# Binder notes: the edge strand and nonpolar patch of a PEP-utilising enzyme mobile domain

The target was a bacterial PEP-utilising enzyme mobile domain-containing protein, and the site posed a mixed chemical problem. A proline-rich loop led into a strand whose backbone could take hydrogen bonds. Next to it lay a nonpolar patch, and acidic side chains stood around the rim. A binder therefore had to cover greasy surface, satisfy exposed backbone polar groups and answer negative charge, all from one face of a 94-residue minibinder.

Every structure and every verdict on binding below was computed; none was measured at the bench.

Target sequence: MGKFFGAPPPPSDEPGVLRGAAGSAGSVRGVARVVRSLADAQRLQPGEILVTETTAPAWTPLFASAAAVVTDTGGVLSHCAVVAREYMIPAVVGTAMATAVIPDGATIEVDGAAGVVRILAD

Starting design, the first reference: GSSVKVEEEKDSIVITMEAPLELFERKHGLLWQIGALGRSVSIIIYKNGEVEVYAEGNKRPMRAIVEKREVDEERKREKIRVRLNKKNILSANQ

Predicted complex (target, then binder):
Amino acid sequence: MGKFFGAPPPPSDEPGVLRGAAGSAGSVRGVARVVRSLADAQRLQPGEILVTETTAPAWTPLFASAAAVVTDTGGVLSHCAVVAREYMIPAVVGTAMATAVIPDGATIEVDGAAGVVRILAD
Amino acid sequence: GSSVKVEEEKDSIVITMEAPLELFERKHGLLWQIGALGRSVSIIIYKNGEVEVYAEGNKRPMRAIVEKREVDEERKREKIRVRLNKKNILSANQ
Repeated sequence: MGKFFGAPPPPSDEPGVLRGAAGSAGSVRGVARVVRSLADAQRLQPGEILVTETTAPAWTPLFASAAAVVTDTGGVLSHCAVVAREYMIPAVVGTAMATAVIPDGATIEVDGAAGVVRILAD
Repeated sequence: GSSVKVEEEKDSIVITMEAPLELFERKHGLLWQIGALGRSVSIIIYKNGEVEVYAEGNKRPMRAIVEKREVDEERKREKIRVRLNKKNILSANQ
């Protein structure tokens, strides 16, 4: 069985959709908080969706507050994906561009099983 | 429904996007993520007419030409055609 590794997501006709890898199953809708550094992490309010470039062990306390996590880098075995599964919250990882294209404060839907993030209307 | 058509020319990629007009009125812009030349390209179309384009792996936006923007008021649909230089899609980050 051959597998496609590291390939970009397939094209989509649906606007408002950002694709990545299925980091942690589940689906949730919430407010995106784009956090670019750990110094900026206090901006994440409980129940918001963490959108960041990558995560590392110092970021783990944020998973307790986040409703879901979306990252630019990483795969299904990344720190973000592993910790998201431990906290049982949805995660889409390896989107490449989430921090650039997801508006801070927008309502988004994270489908962790499908590896899809949808940017919704206000 | 929404649709995207990607056309490859000698030096350019032409992308035509069509969707219900209400989607183009979102204050945060309307994102399309499409494939071109084996790469992911993200296009954000803002209500004010601005367009941002990002090639995979490059968070600095690239230049794009908006060739046409049509609003069909009766059908409540909008169509926009954008032209991208192939070199900008294929180039490495600086």

On the target, P11, S12, D13, P15 and G16 formed the loop, and V17, L18 and R19 the strand after it. The nonpolar patch included M97, A100, V101, P103, A106 and I119. The acidic residues were E53 and D72 on one side and D122 on another. The binder met this surface with strands 3, 4 and 5 and with two loops, one around positions 22 to 28 and one around position 59.

## The 28 loop beside P103 and D122

The first mutant changed H to K at position 28, in a binder loop. Its predicted affinity fell, and the starting design remained the reference. H28 had rested against the target's P103 and A106. K28 kept P103 but exchanged A106 for D122, which it also reached with a backbone hydrogen bond. The modelled pose shifted as well, and R26 and K59 lost their contacts with A121 and M97. A likely reason is that a charged lysine suited the small nonpolar A106 less well than histidine did, and that the new contacts with D122 did not make up for it.

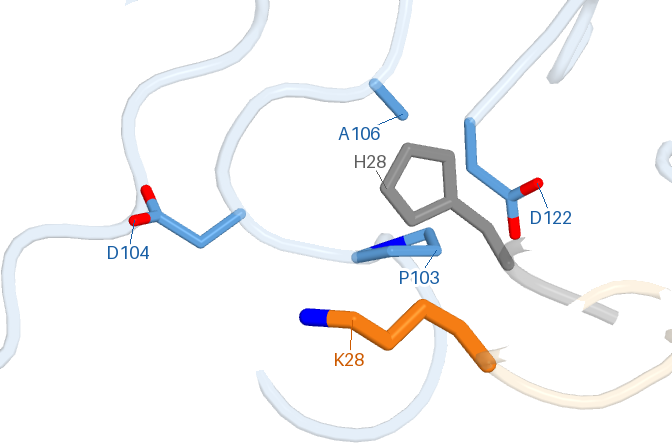
Close-up of H to K at position 28, with the old side chain gray, the new one orange and the target's P103, D104, A106 and D122 blue. Dashes in these pictures mark polar contacts in a single prediction; some don't hold up in repeat predictions, and the text doesn't count them.

## Strand 3 along P15 and G16

Two substitutions on strand 3 came together next: W to F at position 32 and G to F at position 35. The pair was predicted to diminish binding, so the reference did not change. F32 still covered the target's P15, as W32 had. F35 reached P8, where G35 had made only a faint contact with P11. V4 gained a backbone hydrogen bond to D13 and L31 touched G16, but Y54 and K59 both let go of M97. Losing those M97 contacts may have cost more than the new ones returned, though the pair does not show which substitution was responsible.

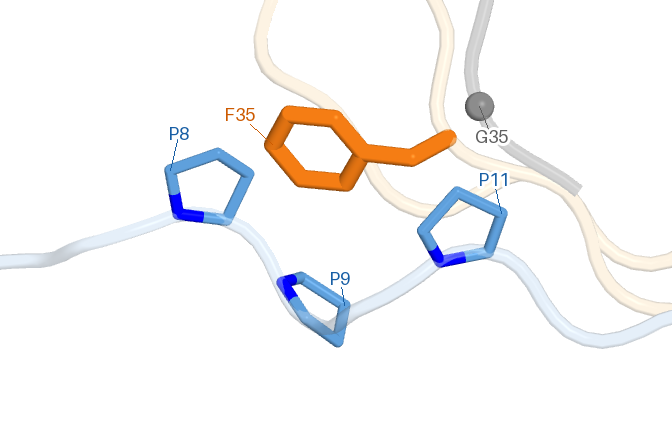
Close-up of G to F at position 35, with the target's P8, P9 and P11.

A single substitution followed, L to E at position 31. Predicted affinity fell sharply, and the reference was kept. L31 sat in the middle of strand 3, where its backbone paired with that of the target's G16 and its side chain lay against V101 and I119. With E31 the model no longer gave a dependable placement, so there were no new contacts to read. The probable cause is the negative charge, which was poorly suited to a pocket lined by valine and isoleucine.

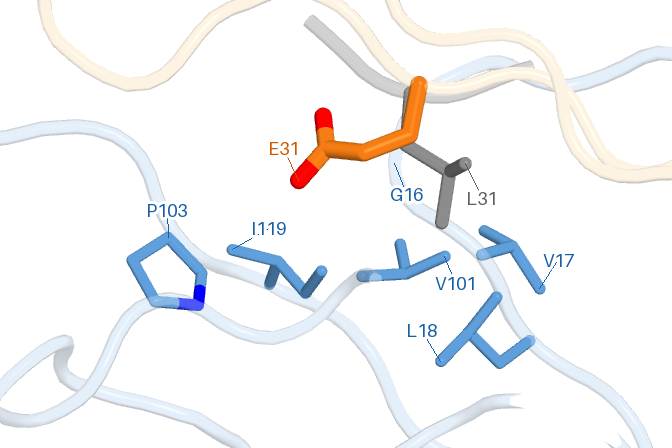
Close-up of L to E at position 31, with the target's G16, V17, L18, V101, P103 and I119.

## Strands 3 and 4 over V101

One mutant combined I to F at position 44, on strand 4, with E to N at position 56, in a loop. It was predicted to bind far more weakly, and the reference stood. I44 had rested on the target's V101, while E56 had made no lasting contact. The modelled complex lost its definition with both changes present. Phenylalanine is nonpolar like isoleucine, so its larger size is a more plausible problem than its polarity, but the effect of N56 was not separated out.

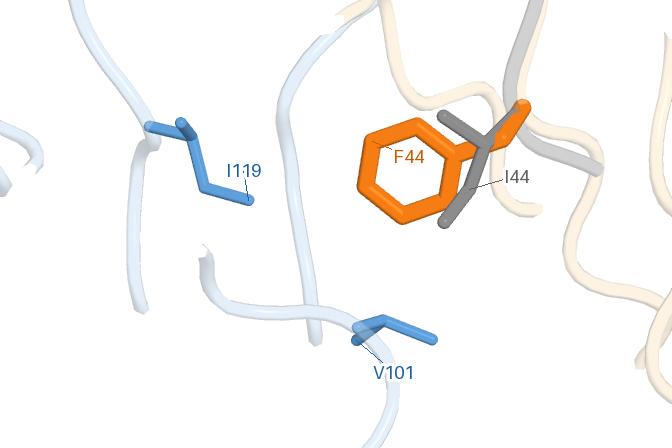
Close-up of I to F at position 44, with the target's V101 and I119.

The next mutant paired V to S at position 4, on strand 1, with L to D at position 31. A large drop in predicted affinity left the reference in place. V4 had only grazed the target's S12 and D13, whereas L31 held V101 and I119 and paired with G16. No reliable arrangement was modelled for the mutant. An acidic group against that nonpolar pair is again a reasonable suspect, although V4S may have contributed.

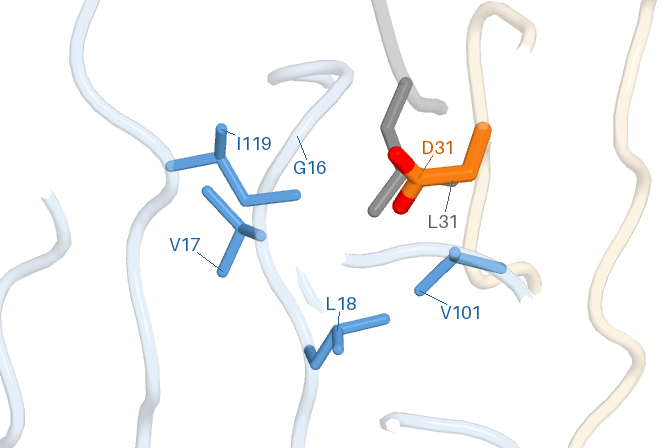
Close-up of L to D at position 31, with the target's G16, V17, L18, V101 and I119.

Neighbouring positions were then changed together: L to I at position 31 and W to E at position 32. Predicted binding was much weaker, and the mutant was not carried forward. Before the change, L31 covered V101 and I119 while W32 lay on P15. Afterward, neither residue had a trustworthy position in the model. Isoleucine kept the nonpolar character of position 31, so the exchange of an aromatic ring for a charge beside P15 may have done more of the damage. The pair cannot settle that.

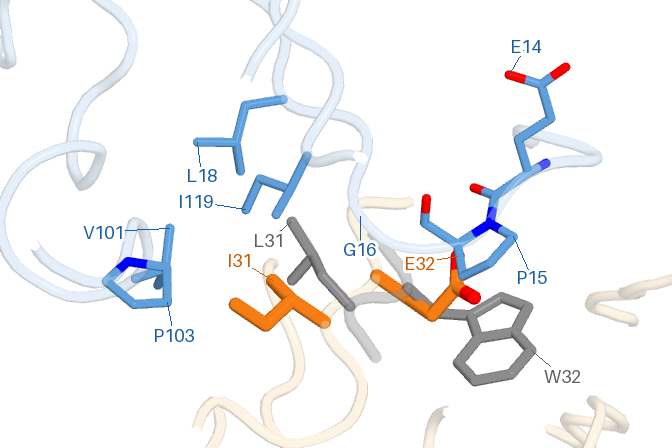
Close-up of L to I at position 31 and W to E at position 32, with the target's E14, P15, G16, L18, V101, P103 and I119.

## Positions 25, 33 and 35

This mutant joined E to N at position 25, in the loop, with Q to N at position 33, on strand 3. Predicted affinity rose, and the double mutant became the new reference. Neither E25 nor N25 held a steady contact. N33 kept what Q33 had: contact with the target's L18 and a side-chain hydrogen bond to the backbone of R19. Elsewhere, L31 gained G16, S42 gained M97 and E56 gained A96, while Y54 and K59 lost M97. Removing a negative charge at position 25 may have eased repulsion from the acidic target surface, but the two substitutions were not tested apart here.

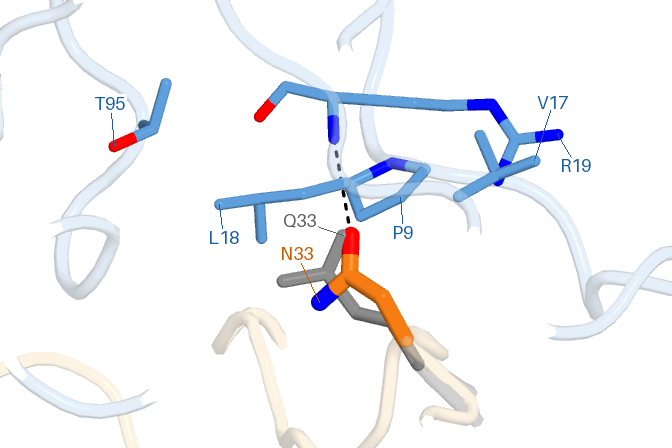
Close-up of Q to N at position 33, with the target's P9, V17, L18, R19 and T95.

On that new reference, G was changed to E at position 35. The change was predicted to diminish binding and was dropped. Neither G35 nor E35 had a steady target contact, and no other contact was seen to change. The contacts therefore do not explain the fall.

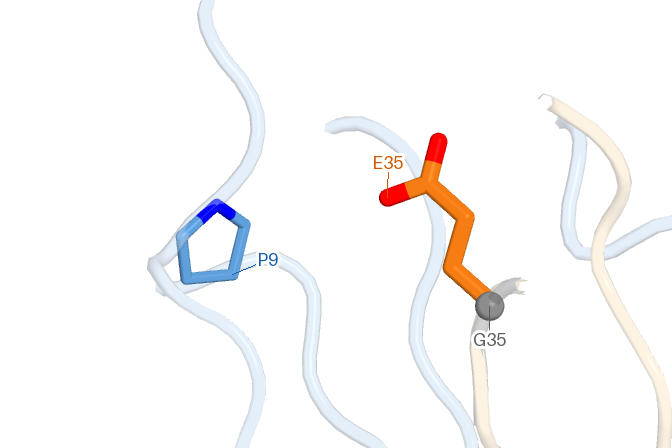
Close-up of G to E at position 35, with the target's P9.

## Strands 3, 4 and 5 between P15 and M97

L to F at position 30 and Y to S at position 54 were introduced together. Predicted affinity dropped steeply, and the reference was retained. L30 had covered the target's P15 from strand 3, and Y54 had reached A100 and V101 from strand 5. The model could not place the mutant with any certainty. Serine is small and polar, so it could not have replaced the broad aromatic surface of Y54. That may be the main loss, but L30F changed at the same time.

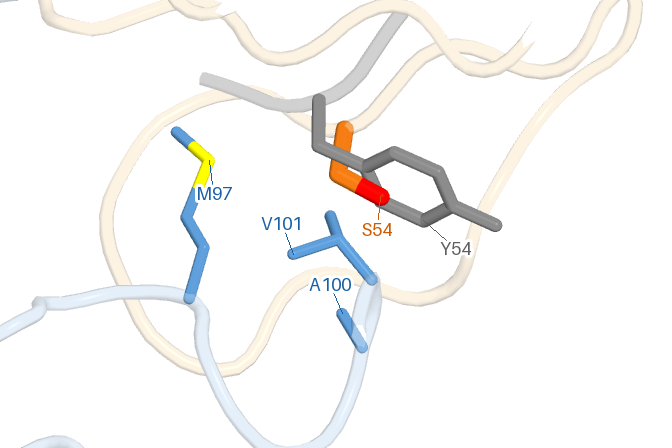
Close-up of Y to S at position 54, with the target's M97, A100 and V101.

Another pair put tyrosine at two sites, F to Y at position 24 in the loop and S to Y at position 42 on strand 4. It was predicted to boost binding, and the reference moved to this mutant. S42 had touched only M97, whereas Y42 reached L18, M97 and V101. Residue 24 had no steady contact before or after. The pose shifted: H28 regained A106, and Y54 and K59 regained M97, but L31 lost its side-chain contact with G16 and N33 lost both L18 and its hydrogen bond to R19. The larger aromatic surface of Y42 probably helped, with any share due to Y24 left open.

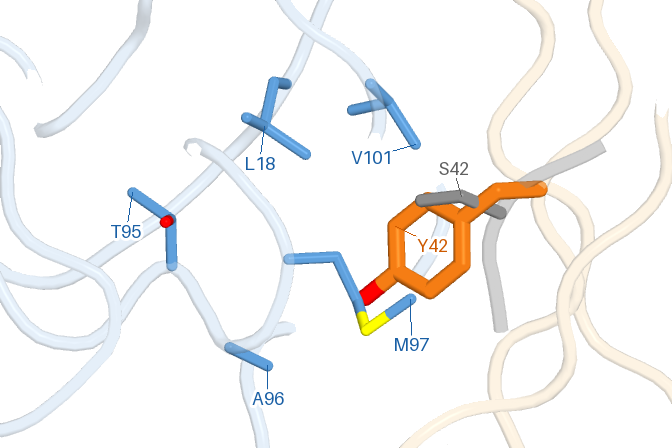
Close-up of S to Y at position 42, with the target's L18, T95, A96, M97 and V101.

Position 30 was then changed alone, from L to K. Predicted binding fell by a large margin, so the reference stayed put. L30 had been lying against P15, and with K30 the modelled interface became unreliable. A positively charged chain was probably a poor substitute for leucine on a nonpolar proline.

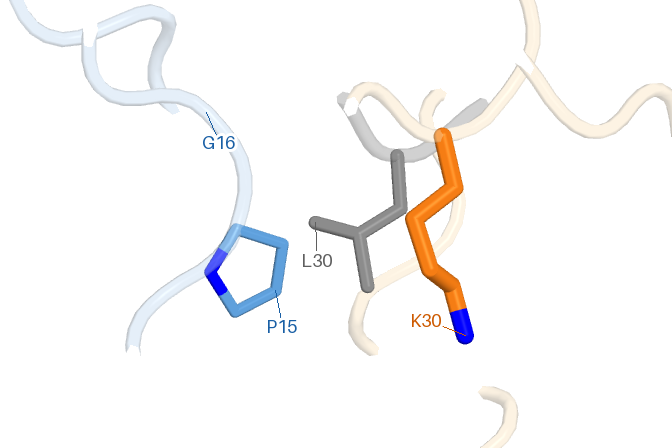
Close-up of L to K at position 30, with the target's P15 and G16.

## The position 59 loop and the loop from 22 to 28

The following mutant carried I to Y at position 44 and K to L at position 59. It was predicted to bind much less well and was not kept. Y44 held V101 and added P103, so that position lost no contact. K59 had formed salt bridges with the target's E53 and D72, a hydrogen bond to T99 and contacts with M97 and A100. L59 kept only M97. E56 picked up P8. The loss of the positive charge facing two acids is the likeliest explanation, though the larger Y44 may also have fitted poorly.

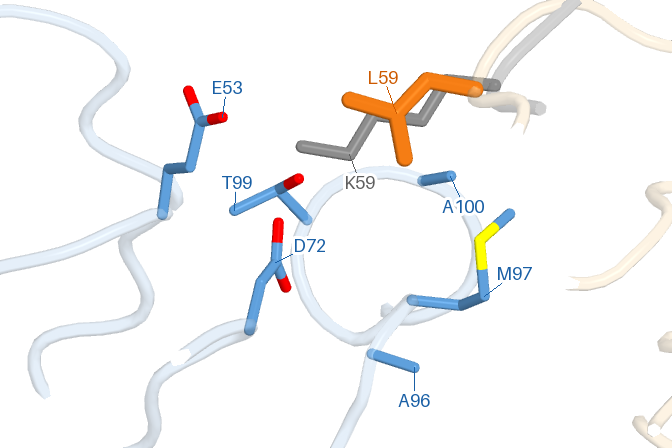
Close-up of K to L at position 59, with the target's E53, D72, A96, M97, T99 and A100.

In the loop, E to D at position 22 was combined with L to R at position 23. Predicted affinity was far lower, and the reference did not move. On contacts alone the mutant looked richer: D22 brushed A121, R23 made a side-chain hydrogen bond to the backbone of P15, and R26 met D122. L23 had only skimmed P15. Nothing in these contacts accounts for so large a fall.

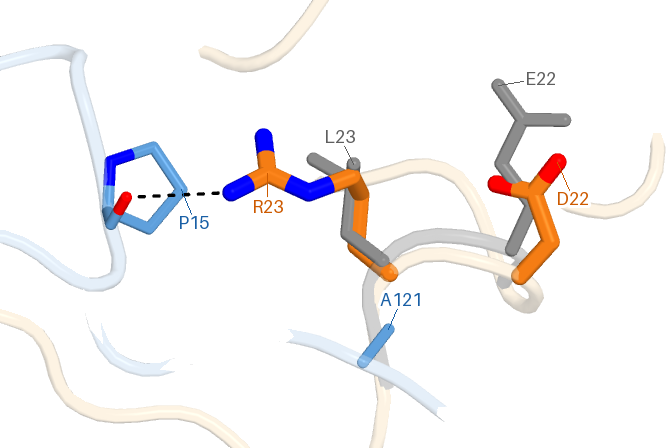
Close-up of L to R at position 23 and E to D at position 22, with the target's P15 and A121.

The same loop then took R to Y at position 26 and H to M at position 28. The pair was predicted to weaken binding greatly, and the reference held. M28 touched P103 and A106 just as H28 had. R26 had made slight contact with D122, and Y26 had no steady contact. Losing a positive charge near acidic D122 may therefore have mattered more than the change at position 28, but the substitutions were not separated.

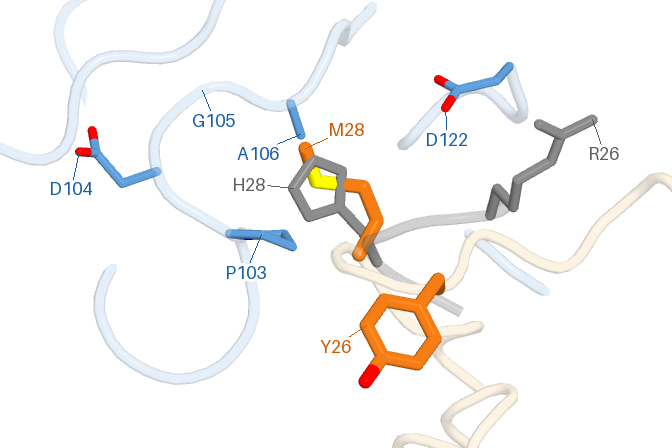
Close-up of H to M at position 28 and R to Y at position 26, with the target's P103, D104, G105, A106 and D122.

## Strands 3 and 4 against L18, R19 and V101

Position 42 was revisited alone, with Y changed to E. Predicted affinity collapsed, and Y42 stayed in the reference. Y42 had spanned the target's L18, M97 and V101, and the model gave E42 no settled position. A negative charge among three nonpolar side chains is the probable reason.

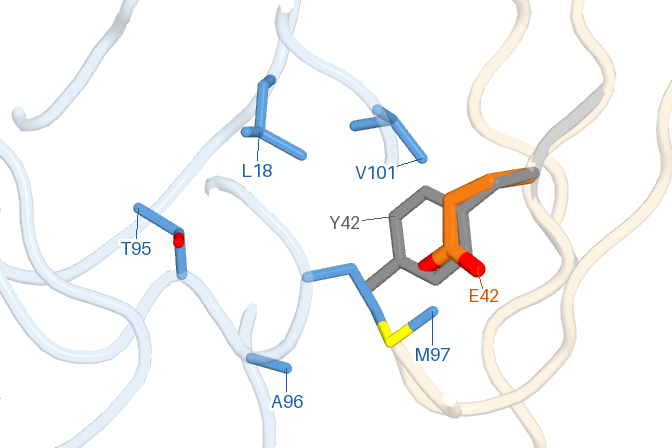
Close-up of Y to E at position 42, with the variant laid onto the earlier design's pose and the target's L18, T95, A96, M97 and V101.

Position 33 was also changed alone, from N back to Q. Predicted affinity rose by a large margin, and this mutant became the reference. N33 had made only weak contact with S12, V17 and R19. Q33 formed a side-chain hydrogen bond to the backbone of R19, while R26 gained D122 and Y54 gained A100. Glutamine carries the same amide on a longer chain, which probably helped it reach R19 in this pose. The result also suggests that the earlier gain of the E25N and Q33N pair did not come from N33, though the surrounding sequence had changed in between.

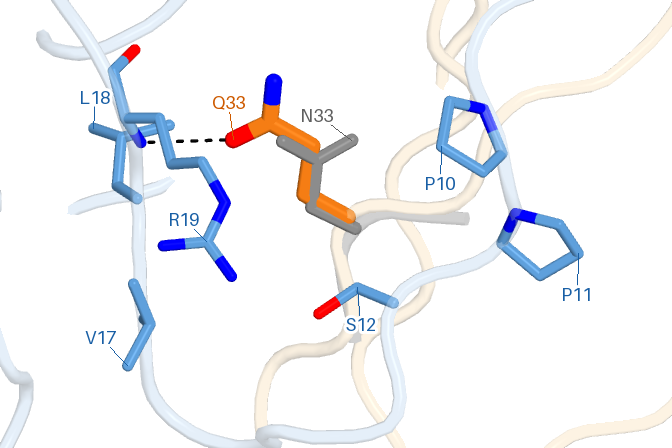
Close-up of N to Q at position 33, with the target's P10, P11, S12, V17, L18 and R19.

A further mutant combined V to A at position 6, on strand 1, with L to W at position 31. Binding was predicted to be far weaker, and the reference was left unchanged. W31 kept the backbone pairing with G16 and touched more of the target than L31 had, including V17, L18, I102 and P103, with an added hydrogen bond to the backbone of V17. In exchange, N25 lost its hydrogen bond to the backbone of L120, and R26 lost its contacts with D122. The bulk of tryptophan may have disturbed the neighbouring loop, although V6A was present too.

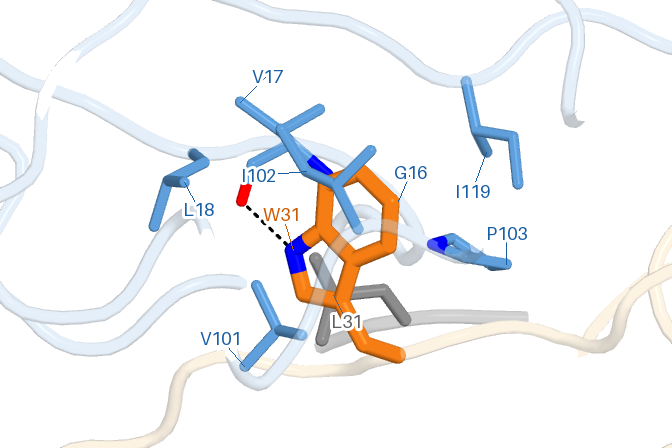
Close-up of L to W at position 31, with the target's G16, V17, L18, V101, I102, P103 and I119.

## The final design

The best design was the one reached when Q returned at position 33. It differed from the start by F24Y, E25N and S42Y, and its predicted affinity was far higher.

Final design: GSSVKVEEEKDSIVITMEAPLELYNRKHGLLWQIGALGRSVYIIIYKNGEVEVYAEGNKRPMRAIVEKREVDEERKREKIRVRLNKKNILSANQ

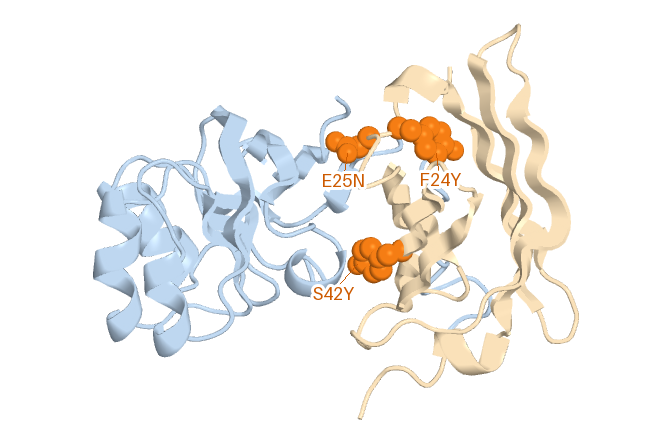
The whole final complex, with the target pale blue, the binder pale orange and the side chains that differ from the start shown as orange spheres.

## What this target wants from a binder

The predictions favor a nonpolar centre. Position 31 calls for leucine against V101 and I119: glutamate failed there alone, and aspartate, isoleucine and tryptophan failed in pairs. Position 30 also favors leucine, over P15, and lysine alone was strongly disfavored. Isoleucine at 44 and tyrosine at 54 look worth keeping, as does tryptophan at 32, but their replacements were only tried alongside other changes.

Position 42 favors a broad aromatic side chain across L18, M97 and V101. Tyrosine arrived there with F24Y, so its own gain is not isolated, but glutamate in its place was clearly disfavored. Position 33 favors a polar side chain long enough to reach the backbone of R19, and glutamine outdid asparagine in the direct comparison.

At the rim, the predictions favor positive charge facing acid: lysine at 59 toward E53 and D72 and, less certainly, arginine at 26 toward D122. Histidine suits position 28 better than lysine does. Asparagine at 25 is promising, with its separate effect unproven, and glycine at 35 is best left alone.

The changes to avoid are acidic groups over the nonpolar patch, lysine on P15 and the loss of the charge at 59. Extra contacts are not a safe guide by themselves, since the mutants with R23 and W31 gained some and were still predicted to bind far more weakly.